# Editing a minibinder against a Bradyrhizobium oxidoreductase

The starting design is a 65-residue minibinder, with two helices and three strands, modelled against an SDR family oxidoreductase from Bradyrhizobium.

Target: MNELRERGANVYGADVTGEELIHADLSTASGNRDMVAHVLAVAGRLDILVLNAGCQFMAPLDQFPDAEWERLRGVMLDGPFFAVKAAWPTLTKSAGGRVVVTASVSSYGGALQKVAYTAAKHGVLGLVRVAALEGAIHGLTVNAVAPGWMDTGIMRGQLETQAALRGLSTDECIAAFRSWQPGNRFIEVREVAATVGFLASPSASGINGECVMVDLGATAR

Starting design: MDEEELKRRLAGIIDSDDEDNEFIIEILASVAARNPDRPVLVPSESDDGRFHFFLFKDGKIYRYR

Predicted structure:
């Protein structure tokens, strides 16, 4: 295959984006240190960190592959920890630094065949709480957002497996996902993003160590 | 900065040929609109298991993978 994209180039100007190949493994400590070092070289500081790592693998508990357990934990728990640790010096120097983590309704409950996802999403709330306590003296806030069912690639990637597990057609399974939320609809991406934006804003300075459910009240019952 | 205008610019810059980045676009737009002049970092993993991260600074997006 042609290797024309081994090194990206930054493109500069008003509203112009750049692309660069770094090849950092963000499930590791060194990958996150390299990421933050590069960000500091380009930007000089970092004020806001949004940890939106998510991936899914489903299998019965006694058949869950060890390698998938390690992979999901690495992406959704270890990576966020290493990112926060690597960025800590710059975030705590910021005038009102922010960390917002994408958790899940699976941070509070469980579901069949989702042992690694559920464990990692529960565990990341521990990170949020400790980072909130230790960062408070620096004016840093650390919070999470926990969405219910959204119509996303993660949901669609598990749709056939979920339908089979439930003995439903895919259309019936989509309806079941939707009906799990009071109000009988999916959570919209923009609803979660707006909550992340609020938690990252200066106006949210008094919210720290909290997990905001965006699930139309599904977990209120 | 207007959040809807920022979303339109981000959608024009982040190519859909690589990945479905709708959620990242919404997050960056929402955060950046409420935090003028504050660098924002969003690390992520695509569905194919590759890592990337987005940096927003001074109206520019940098994508690293």
């Amino acid at each position: 295959m042609n290797e024309l994209r081994e090194r990206g180039a930054n493109v500069y100007g008003a509203d112009v984006t750049g692309e660069e190949l770094i090849h950092a493994d963000l499930s590791t400590a060194s990958g996150n240190r390299d990421m933050v070092a590069h960000v500091l070289a380009v930007a000089g500081r970092l004020d806001i960190l949004v940890l939106n790592a998510g991936c899914q693998f489903m299998a019965p508990l006694d058949q869950f592959p060890d390698a998938e357990w390690e992979r999901l934990r690495g992406v959704m728990l270890d990576g966020p920890f290493f990112a926060v640790k690597a960025a800590w010096p710059t975030l705590t120097k910021s005038a009102g630094g922010r960390v917002v983590v994408t958790a899940s309704v699976s941070s509070y409950g469980g579901a069949l065949q989702k042992v690694a996802y559920t464990a990692a999403k529960h565990g990341v709330l521990g990170l949020v709480r400790v980072a909130a306590l230790e960062g408070a003296i620096h004016g840093l806030t650390v919070n999470a957002v926990a969405p219910g069912w959204m119509d996303t690639g993660i949901m669609r990637g598990q749709l056939e497996t979920q339908a089979a597990l439930r003995g439903l057609s895919t259309d019936e399974c989509i309806a079941a996902f939707r009906s799990w939320q009071p109000g009988n609809r999916f959570i919209e991406v923009r609803e979660v993003a707006a909550t992340v934006g609020f938690l990252a804003s200066p106006s949210a300075s008094g919210i720290n160590g909290e997990c905001v459910m965006v699930d139309l009240g599904a977990t209120a019952r | 900065m207007d959040e809807e205008e920022l979303k339109r610019r981000l959608a024009g810059i982040i190519d859909s040929d690589d990945e479905d980045n709708e959620f990242i676009i919404e997050i960056l737009a929402s955060v950046a609109a409420r935090n003028p002049d504050r660098p924002v970092l969003v690390p992520s993993e695509s569905d194919d298991g590759r890592f990337h991260f987005f940096l927003f600074k001074d109206g520019k997006i940098y994508r690293y993978r």

The binder's first strand pairs backbone to backbone with the target around Ile48 and Val50. Its second helix rests against the target stretch from Val189 to Ser201. On the other side, its remaining strands cover the target helix bearing Met35, Val39 and Val42, along with the loop around Leu26.

Every structure and every change in binding described here is computed, not measured. Each variant is compared with the working design, the best so far, and edits always name binder residues.

## Arg65Ser

Problem: Would Arg65Ser be a predicted gain or loss for binding?

Solution: Neither, so Arg65 stays. At the binder's tail, serine keeps the backbone hydrogen bond to target Ile22 but gives up contact with target Glu20 and Leu21. The long side chain seems dispensable.

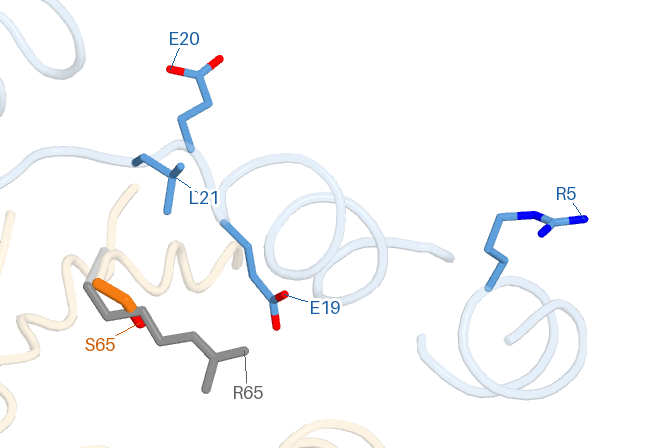
Arg65Ser near target Glu20 and Leu21, with the old side chain gray, the new one orange and target residues blue. The close-ups each come from a single predicted structure, whose polar contacts are dashed; the text follows the consensus of the predictions, so the two can differ.

## Asp47His

Problem: How does Asp47His alter the modelled interaction?

Solution: It leaves it essentially unaltered and is not adopted. This loop aspartate only grazes target Gly153, and histidine finds no lasting partner, so little appears to be at stake.

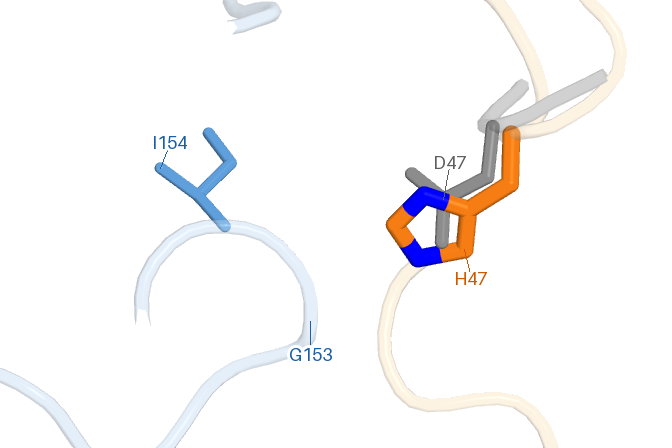
Asp47His beside target Gly153 and Ile154.

## Arg34Asn/Phe53Ile/Tyr62Leu

Problem: What's the likely effect of Arg34Asn/Phe53Ile/Tyr62Leu?

Solution: A predicted loss in binding, so the edits are dropped. On the second strand, binder Phe53 spans target Ile22, Met35 and Val39, while isoleucine reaches only Val39. Binder Leu62 loses tyrosine's contact with target Val42, and binder Asn34 no longer reaches target Gly197. Smaller side chains probably leave too much surface uncovered, though no single edit can be blamed.

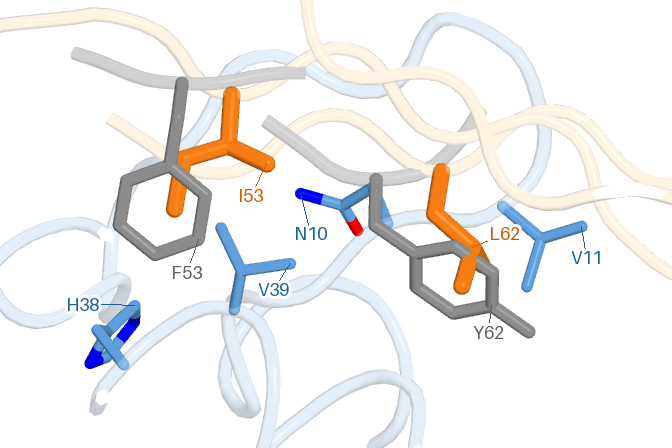
Tyr62Leu and Phe53Ile near target His38 and Val39, with the old binder laid onto the new pose.

## Ile13Met/Leu41Tyr/Phe53Leu

Problem: Ile13Met/Leu41Tyr/Phe53Leu: keep or toss?

Solution: Toss; predicted binding worsens. Binder Leu41, on the pairing strand, sits among target Met35, Val39, Leu46 and Leu49. Tyrosine, larger and tipped with a hydroxyl, loses Met35 and may fit this greasy pocket poorly. Binder Leu53 also loses target Ile22, while binder Met13 picks up target Val16.

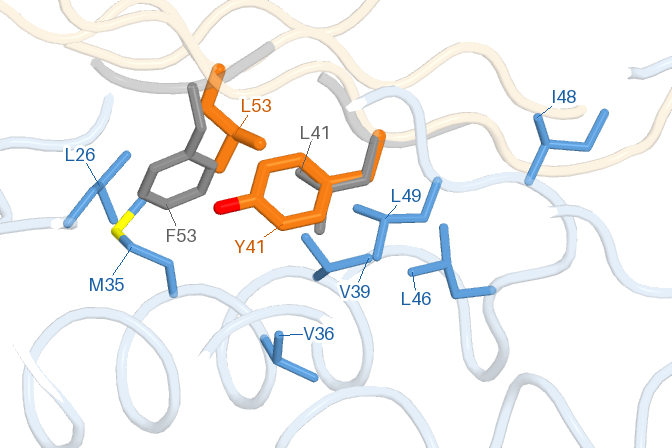
Leu41Tyr and Phe53Leu among target Met35, Val39, Leu46 and Leu49.

## Glu45Asn

Problem: Is Glu45Asn predicted to be better, worse or a tie?

Solution: Better, and it enters the working design. At the end of the first strand, glutamate leans on target Val75. Asparagine instead lies against target Ala53 and hydrogen-bonds to the backbone of target Gly54. Binder Pro43 and Ser44 also gain hydrogen bonds to target Asn52. The shorter, neutral side chain apparently lets this end of the strand settle against the target.

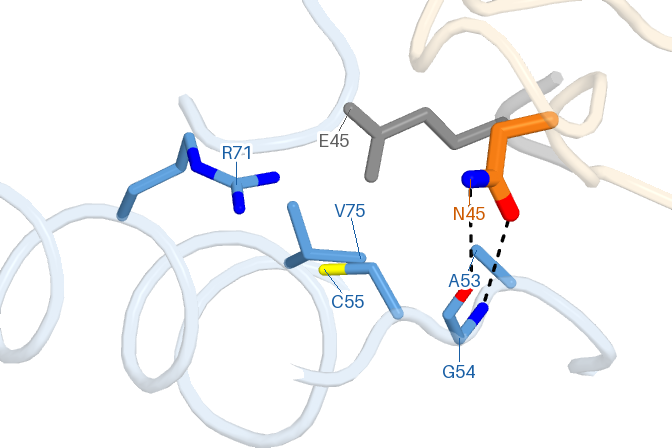
Glu45Asn with target Ala53, Gly54 and Val75.

## Leu10Phe/Leu41Phe/Arg65Val

Problem: Does Leu10Phe/Leu41Phe/Arg65Val leave predicted binding unchanged?

Solution: No, it goes down, and the edits are discarded. Binder Phe41 keeps leucine's partners, position 10 stays off the interface, and the tail trades target Asp15 and Thr17 for Val16. Binder Phe51 slips off target Ser27. A ring may crowd the pocket at position 41, but the contacts offer no clear explanation.

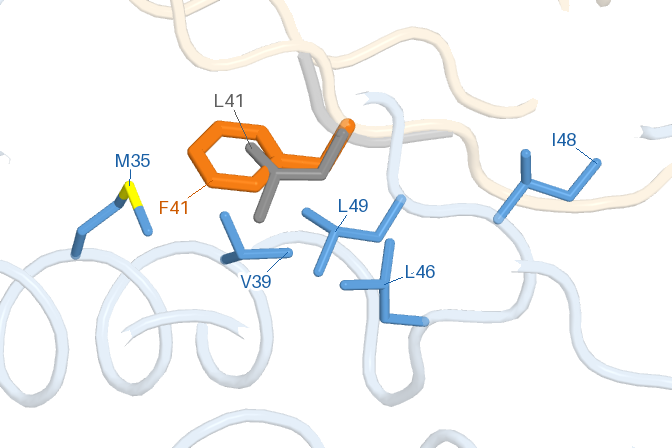
Leu41Phe among target Met35, Val39, Leu46 and Leu49.

## Arg38Gly/Val42Ile/Phe51Ile/Tyr64Val

Problem: Would Arg38Gly/Val42Ile/Phe51Ile/Tyr64Val be a predicted gain or loss?

Solution: A large loss, so none is kept. On the second strand, binder Phe51 covers target Asp25, Leu26, Ser27 and Val75, whereas isoleucine holds only Leu26. Glycine forfeits the loop arginine's hydrogen bonds to target Ser94, Ala95 and Gly96, and binder Val64 leaves target His38. Binder Ile42 still meets target Val50. Weakening several anchors together plausibly accounts for the size of the drop.

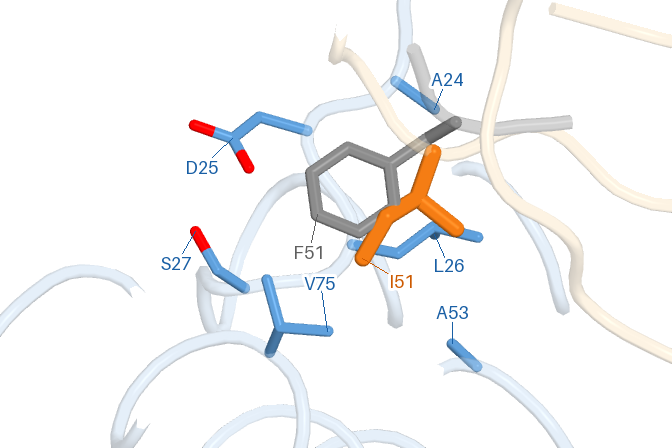
Phe51Ile facing target Asp25, Leu26, Ser27 and Val75.

## Arg34Lys/Ser44His/Asp47Thr

Problem: How does Arg34Lys/Ser44His/Asp47Thr alter the modelled interaction?

Solution: Hardly at all, and the working design stands. Lysine, long and positive like arginine, preserves the helix's contacts with target Gly197 and Ser201. Binder Thr47 makes no lasting contact. Binder His44 gives up serine's hydrogen bond to target Asn52, which suggests that bond is not essential.

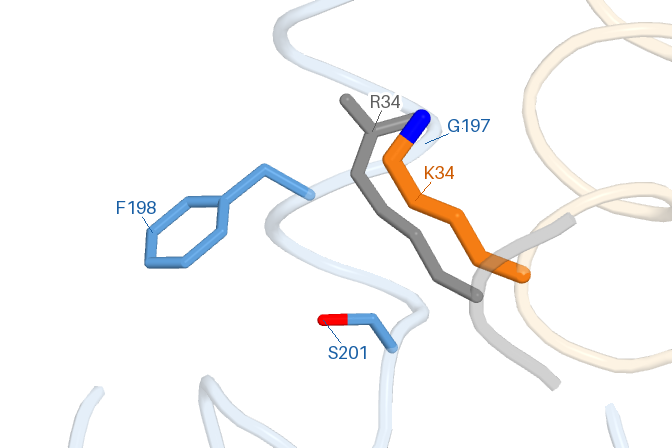
Arg34Lys beside target Gly197, Phe198 and Ser201.

## Asp15Glu/Val40Ile/Leu41Met/Asp47Ile

Problem: What's the likely effect of Asp15Glu/Val40Ile/Leu41Met/Asp47Ile?

Solution: No real change is predicted, so the edits are set aside. Binder Ile40 still rests on target Ile48, and binder Met41, flexible and nonpolar, keeps all of leucine's partners. In the loops, binder Glu15 and Ile47 meet target Asn2 and Gly153 respectively, with no evident benefit.

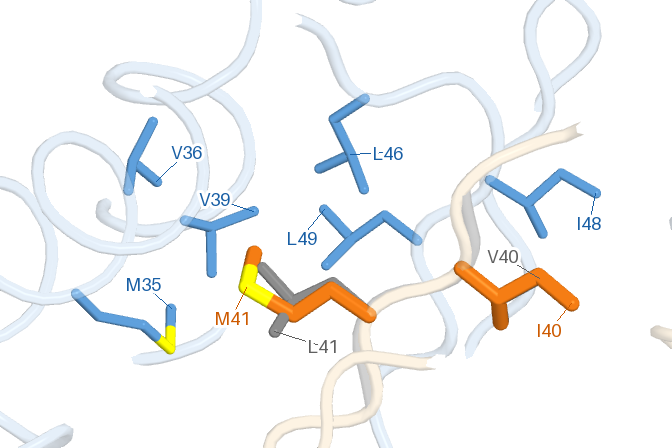
Leu41Met and Val40Ile near target Met35, Ile48 and Leu49.

## Phe51Pro

Problem: Phe51Pro: keep or toss?

Solution: Toss; modelled binding weakens. Proline retains target Leu26 but loses Asp25, Ser27 and Val75. This lone edit shows that the position matters. Losing the broad ring is a likely cause, and proline may also distort the strand because it lacks a backbone NH.

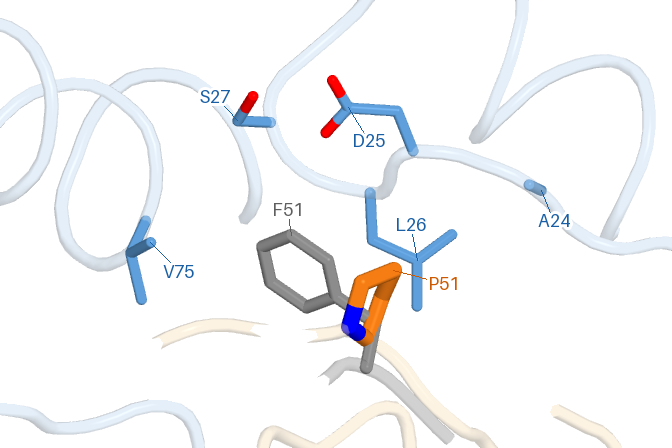
Phe51Pro facing target Asp25, Leu26, Ser27 and Val75.

## Asn45Ser/Phe51Asn/Phe53Leu/Tyr62Ser

Problem: Is Asn45Ser/Phe51Asn/Phe53Leu/Tyr62Ser predicted to be better, worse or a tie?

Solution: Worse, and it is dropped. Binder Ser45 and Ser62 have no lasting target contacts, and binder Leu53 loses target Val39. Binder Asn51 gains a hydrogen bond to the backbone of target Ala24 but keeps only target Leu26 of the ring's partners. The new bond seems a poor trade for so much packing.

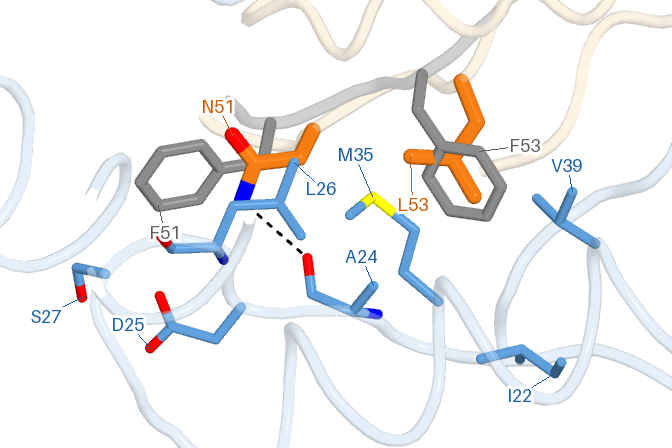
Phe51Asn and Phe53Leu near target Ala24, Leu26, Met35 and Val39.

## Glu22Asn/Asn35Gln/Leu41Glu/Ile61Arg

Problem: Does Glu22Asn/Asn35Gln/Leu41Glu/Ile61Arg leave predicted binding unchanged?

Solution: No, it falls sharply, and the variant is discarded. The binder cannot be placed reliably, so its new contacts are unknown. Previously, binder Glu22 brushed target Val189, binder Asn35 bonded to the backbone of target Ala200, and binder Ile61 touched target Tyr12. Leu41Glu is the main suspect, since burying a charge in a nonpolar pocket is costly, but it is not tested alone.

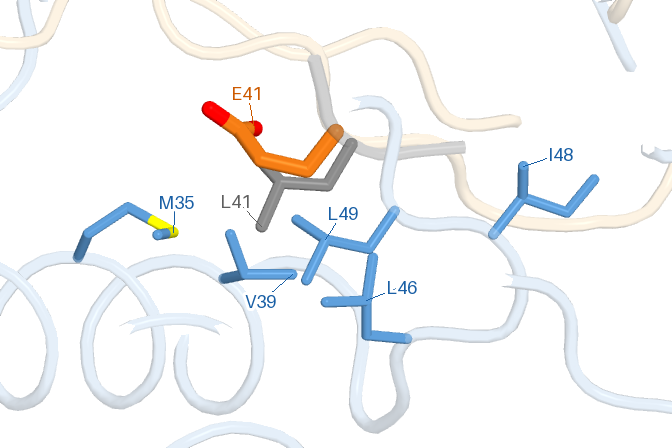
Leu41Glu with target Met35, Val39, Leu46 and Leu49.

## Asp15Gly/Pro39Val/Pro43Val

Problem: Would Asp15Gly/Pro39Val/Pro43Val be a predicted gain or loss?

Solution: A gain, and all three edits are carried forward. Both prolines lie in the pairing strand, where valine suits the extended shape and supplies a backbone NH. Binder Val43 adds backbone hydrogen bonds with target Val50 and Ala53, and binder Val39 adds a hydrogen bond to target Asp47. Salt bridges also appear from binder Glu19 and Arg38 to target Arg156 and Asp47 respectively. Position 15 stays out of contact. Better strand pairing is the likeliest reason, though the edits cannot be separated.

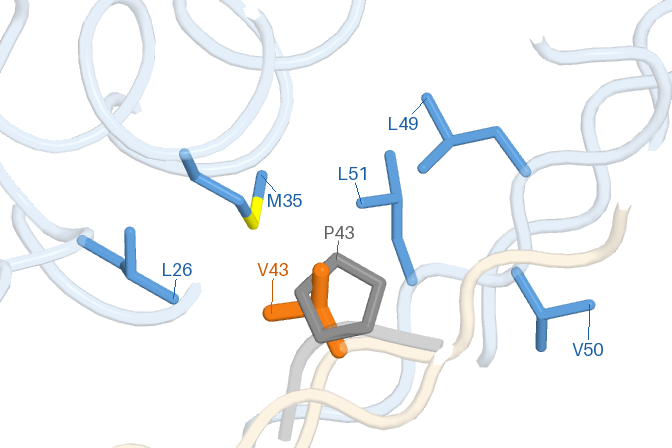
Pro43Val beside target Met35, Leu49, Val50 and Leu51.

## Phe23Leu

Problem: How does Phe23Leu alter the modelled interaction?

Solution: It makes little difference, so Phe23 stays. On the second helix, leucine keeps target Val189 and Val192 while losing target Asn52. A smaller nonpolar side chain appears sufficient for this valine patch.

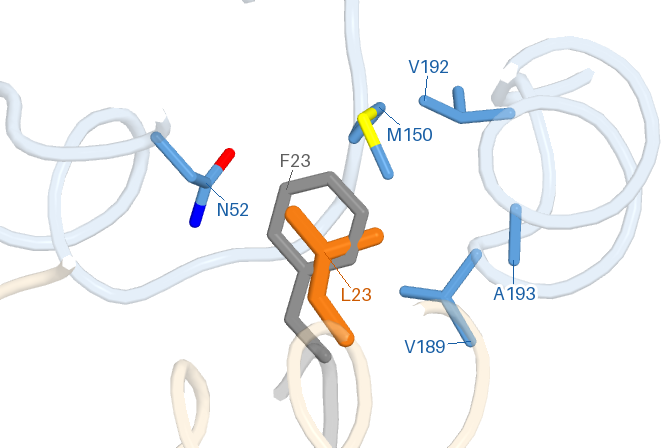
Phe23Leu near target Asn52, Val189 and Val192.

## Glu22Leu/Ser30Lys/Asn35Tyr/Arg38Thr

Problem: What's the likely effect of Glu22Leu/Ser30Lys/Asn35Tyr/Arg38Thr?

Solution: A predicted loss, so the working design stands. Binder Thr38 loses arginine's salt bridge to target Asp47 and its hydrogen bonds. Binder Lys30 and Tyr35 replace hydrogen bonds to the backbone of target Ala193 and Ala200 with simple packing, while binder Leu22 still only grazes target Val189. Shedding so many polar links together may be the cause.

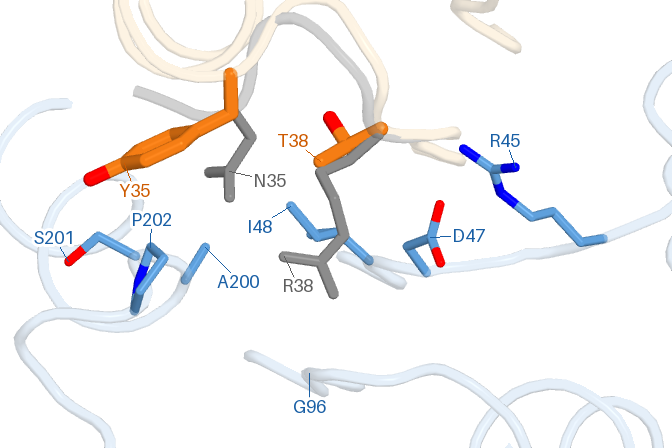
Arg38Thr and Asn35Tyr near target Asp47, Ala200 and Pro202.

## Glu26Val/Ser30Trp/Phe51Tyr

Problem: Glu26Val/Ser30Trp/Phe51Tyr: keep or toss?

Solution: Toss; binding is expected to worsen. Binder Val26 leaves target Val189 and Arg190 for Ala193. Bulky binder Trp30 reaches target Gly197, Phe198 and Ser201, but its helix neighbours lose contacts, perhaps through crowding. Binder Tyr51 bonds to the backbone of target Ser27 yet loses target Asp25 and Val75. Either region could be responsible.

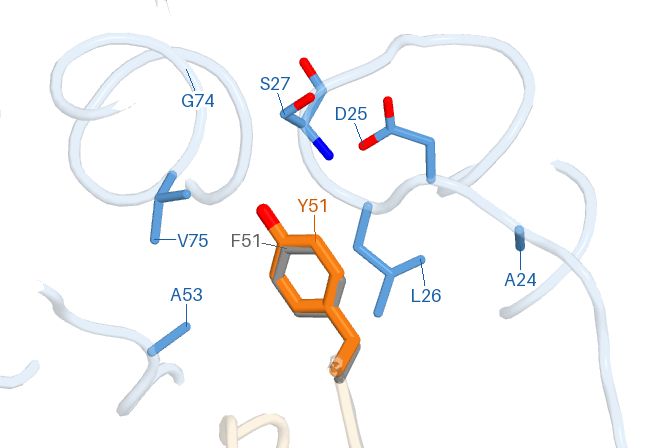
Phe51Tyr among target Asp25, Leu26, Ser27 and Val75.

## Ile27Ala/Ala32Val/Arg38Lys/Ile61Leu

Problem: Is Ile27Ala/Ala32Val/Arg38Lys/Ile61Leu predicted to be better, worse or a tie?

Solution: Better, and it becomes the working design. Binder Ala27 gives up target Val50 and Asn52, while binder Phe23 shifts from target Val192 to Val196. Binder Lys38 keeps a hydrogen bond to target Ala95 but loses the salt bridge. Binder Val32 and Leu61 make no lasting contact. The helix may seat more comfortably, but the contacts do not explain the gain.

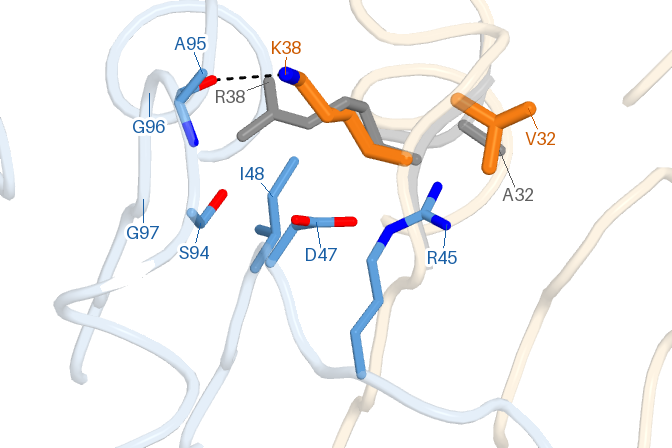
Arg38Lys and Ala32Val, shown with target Asp47, Ile48 and Ala95.

## Phe23Trp/Val39Ala/Leu41Met/Leu61Asn

Problem: Does Phe23Trp/Val39Ala/Leu41Met/Leu61Asn leave predicted binding unchanged?

Solution: No, it drops steeply, and the edits are rejected. The binder shifts on the target. Binder Trp23 loses target Ala193 and Val196, and binder Ala39 loses target Ala43 and Leu46. Binder Met41 keeps its partners, as it did in an earlier tie, so suspicion falls more on the oversized ring and the shrunken strand residue. Binder Asn61 stays off the interface but could disturb the binder's own fold.

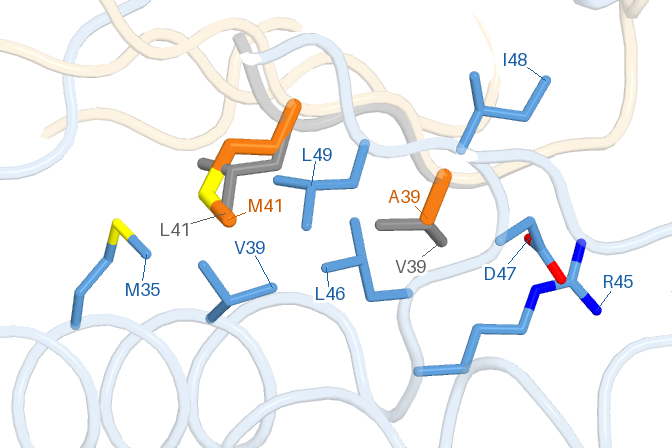
Leu41Met and Val39Ala near target Met35, Arg45, Leu46 and Leu49.

## What this target wants from a binder

The best design combines Asp15Gly/Ile27Ala/Ala32Val/Arg38Lys/Pro39Val/Pro43Val/Glu45Asn/Ile61Leu. It is predicted to bind far better than the start, with a confidently modelled interface.

Final design: MDEEELKRRLAGIIGSDDEDNEFIIEALASVVARNPDKVVLVVSNSDDGRFHFFLFKDGKLYRYR

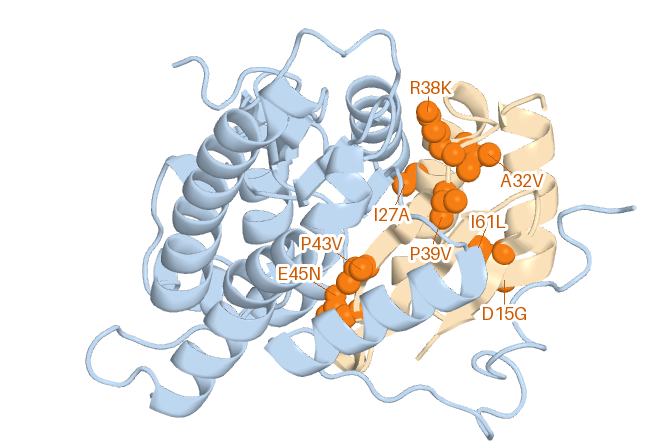
The final complex, with the target pale blue, the binder pale orange and side chains that differ from the start as orange spheres.

The predictions favor a binder strand that pairs with the target from Asp47 to Asn52, with valine rather than proline at binder positions 39 and 43. Binder position 41 suits leucine, and methionine can be tolerated. Asparagine at binder position 45, bonding to target Gly54, is the one gain traced to a single edit.

Around that strand, they favor Phe51 over the target's Leu26 loop, and retaining binder Phe53, Tyr62 and Tyr64 against the target helix, although those three are only changed alongside other edits. Binder position 23 accepts phenylalanine or leucine, and position 38 does best with a long, positive side chain. Binder positions 47 and 65 look forgiving.

The choices to avoid are proline at binder position 51 and, on the weaker evidence of combined edits, other replacements of that phenylalanine, a ring or charge at 41, large side chains at 30, tryptophan at 23 and alanine at 39.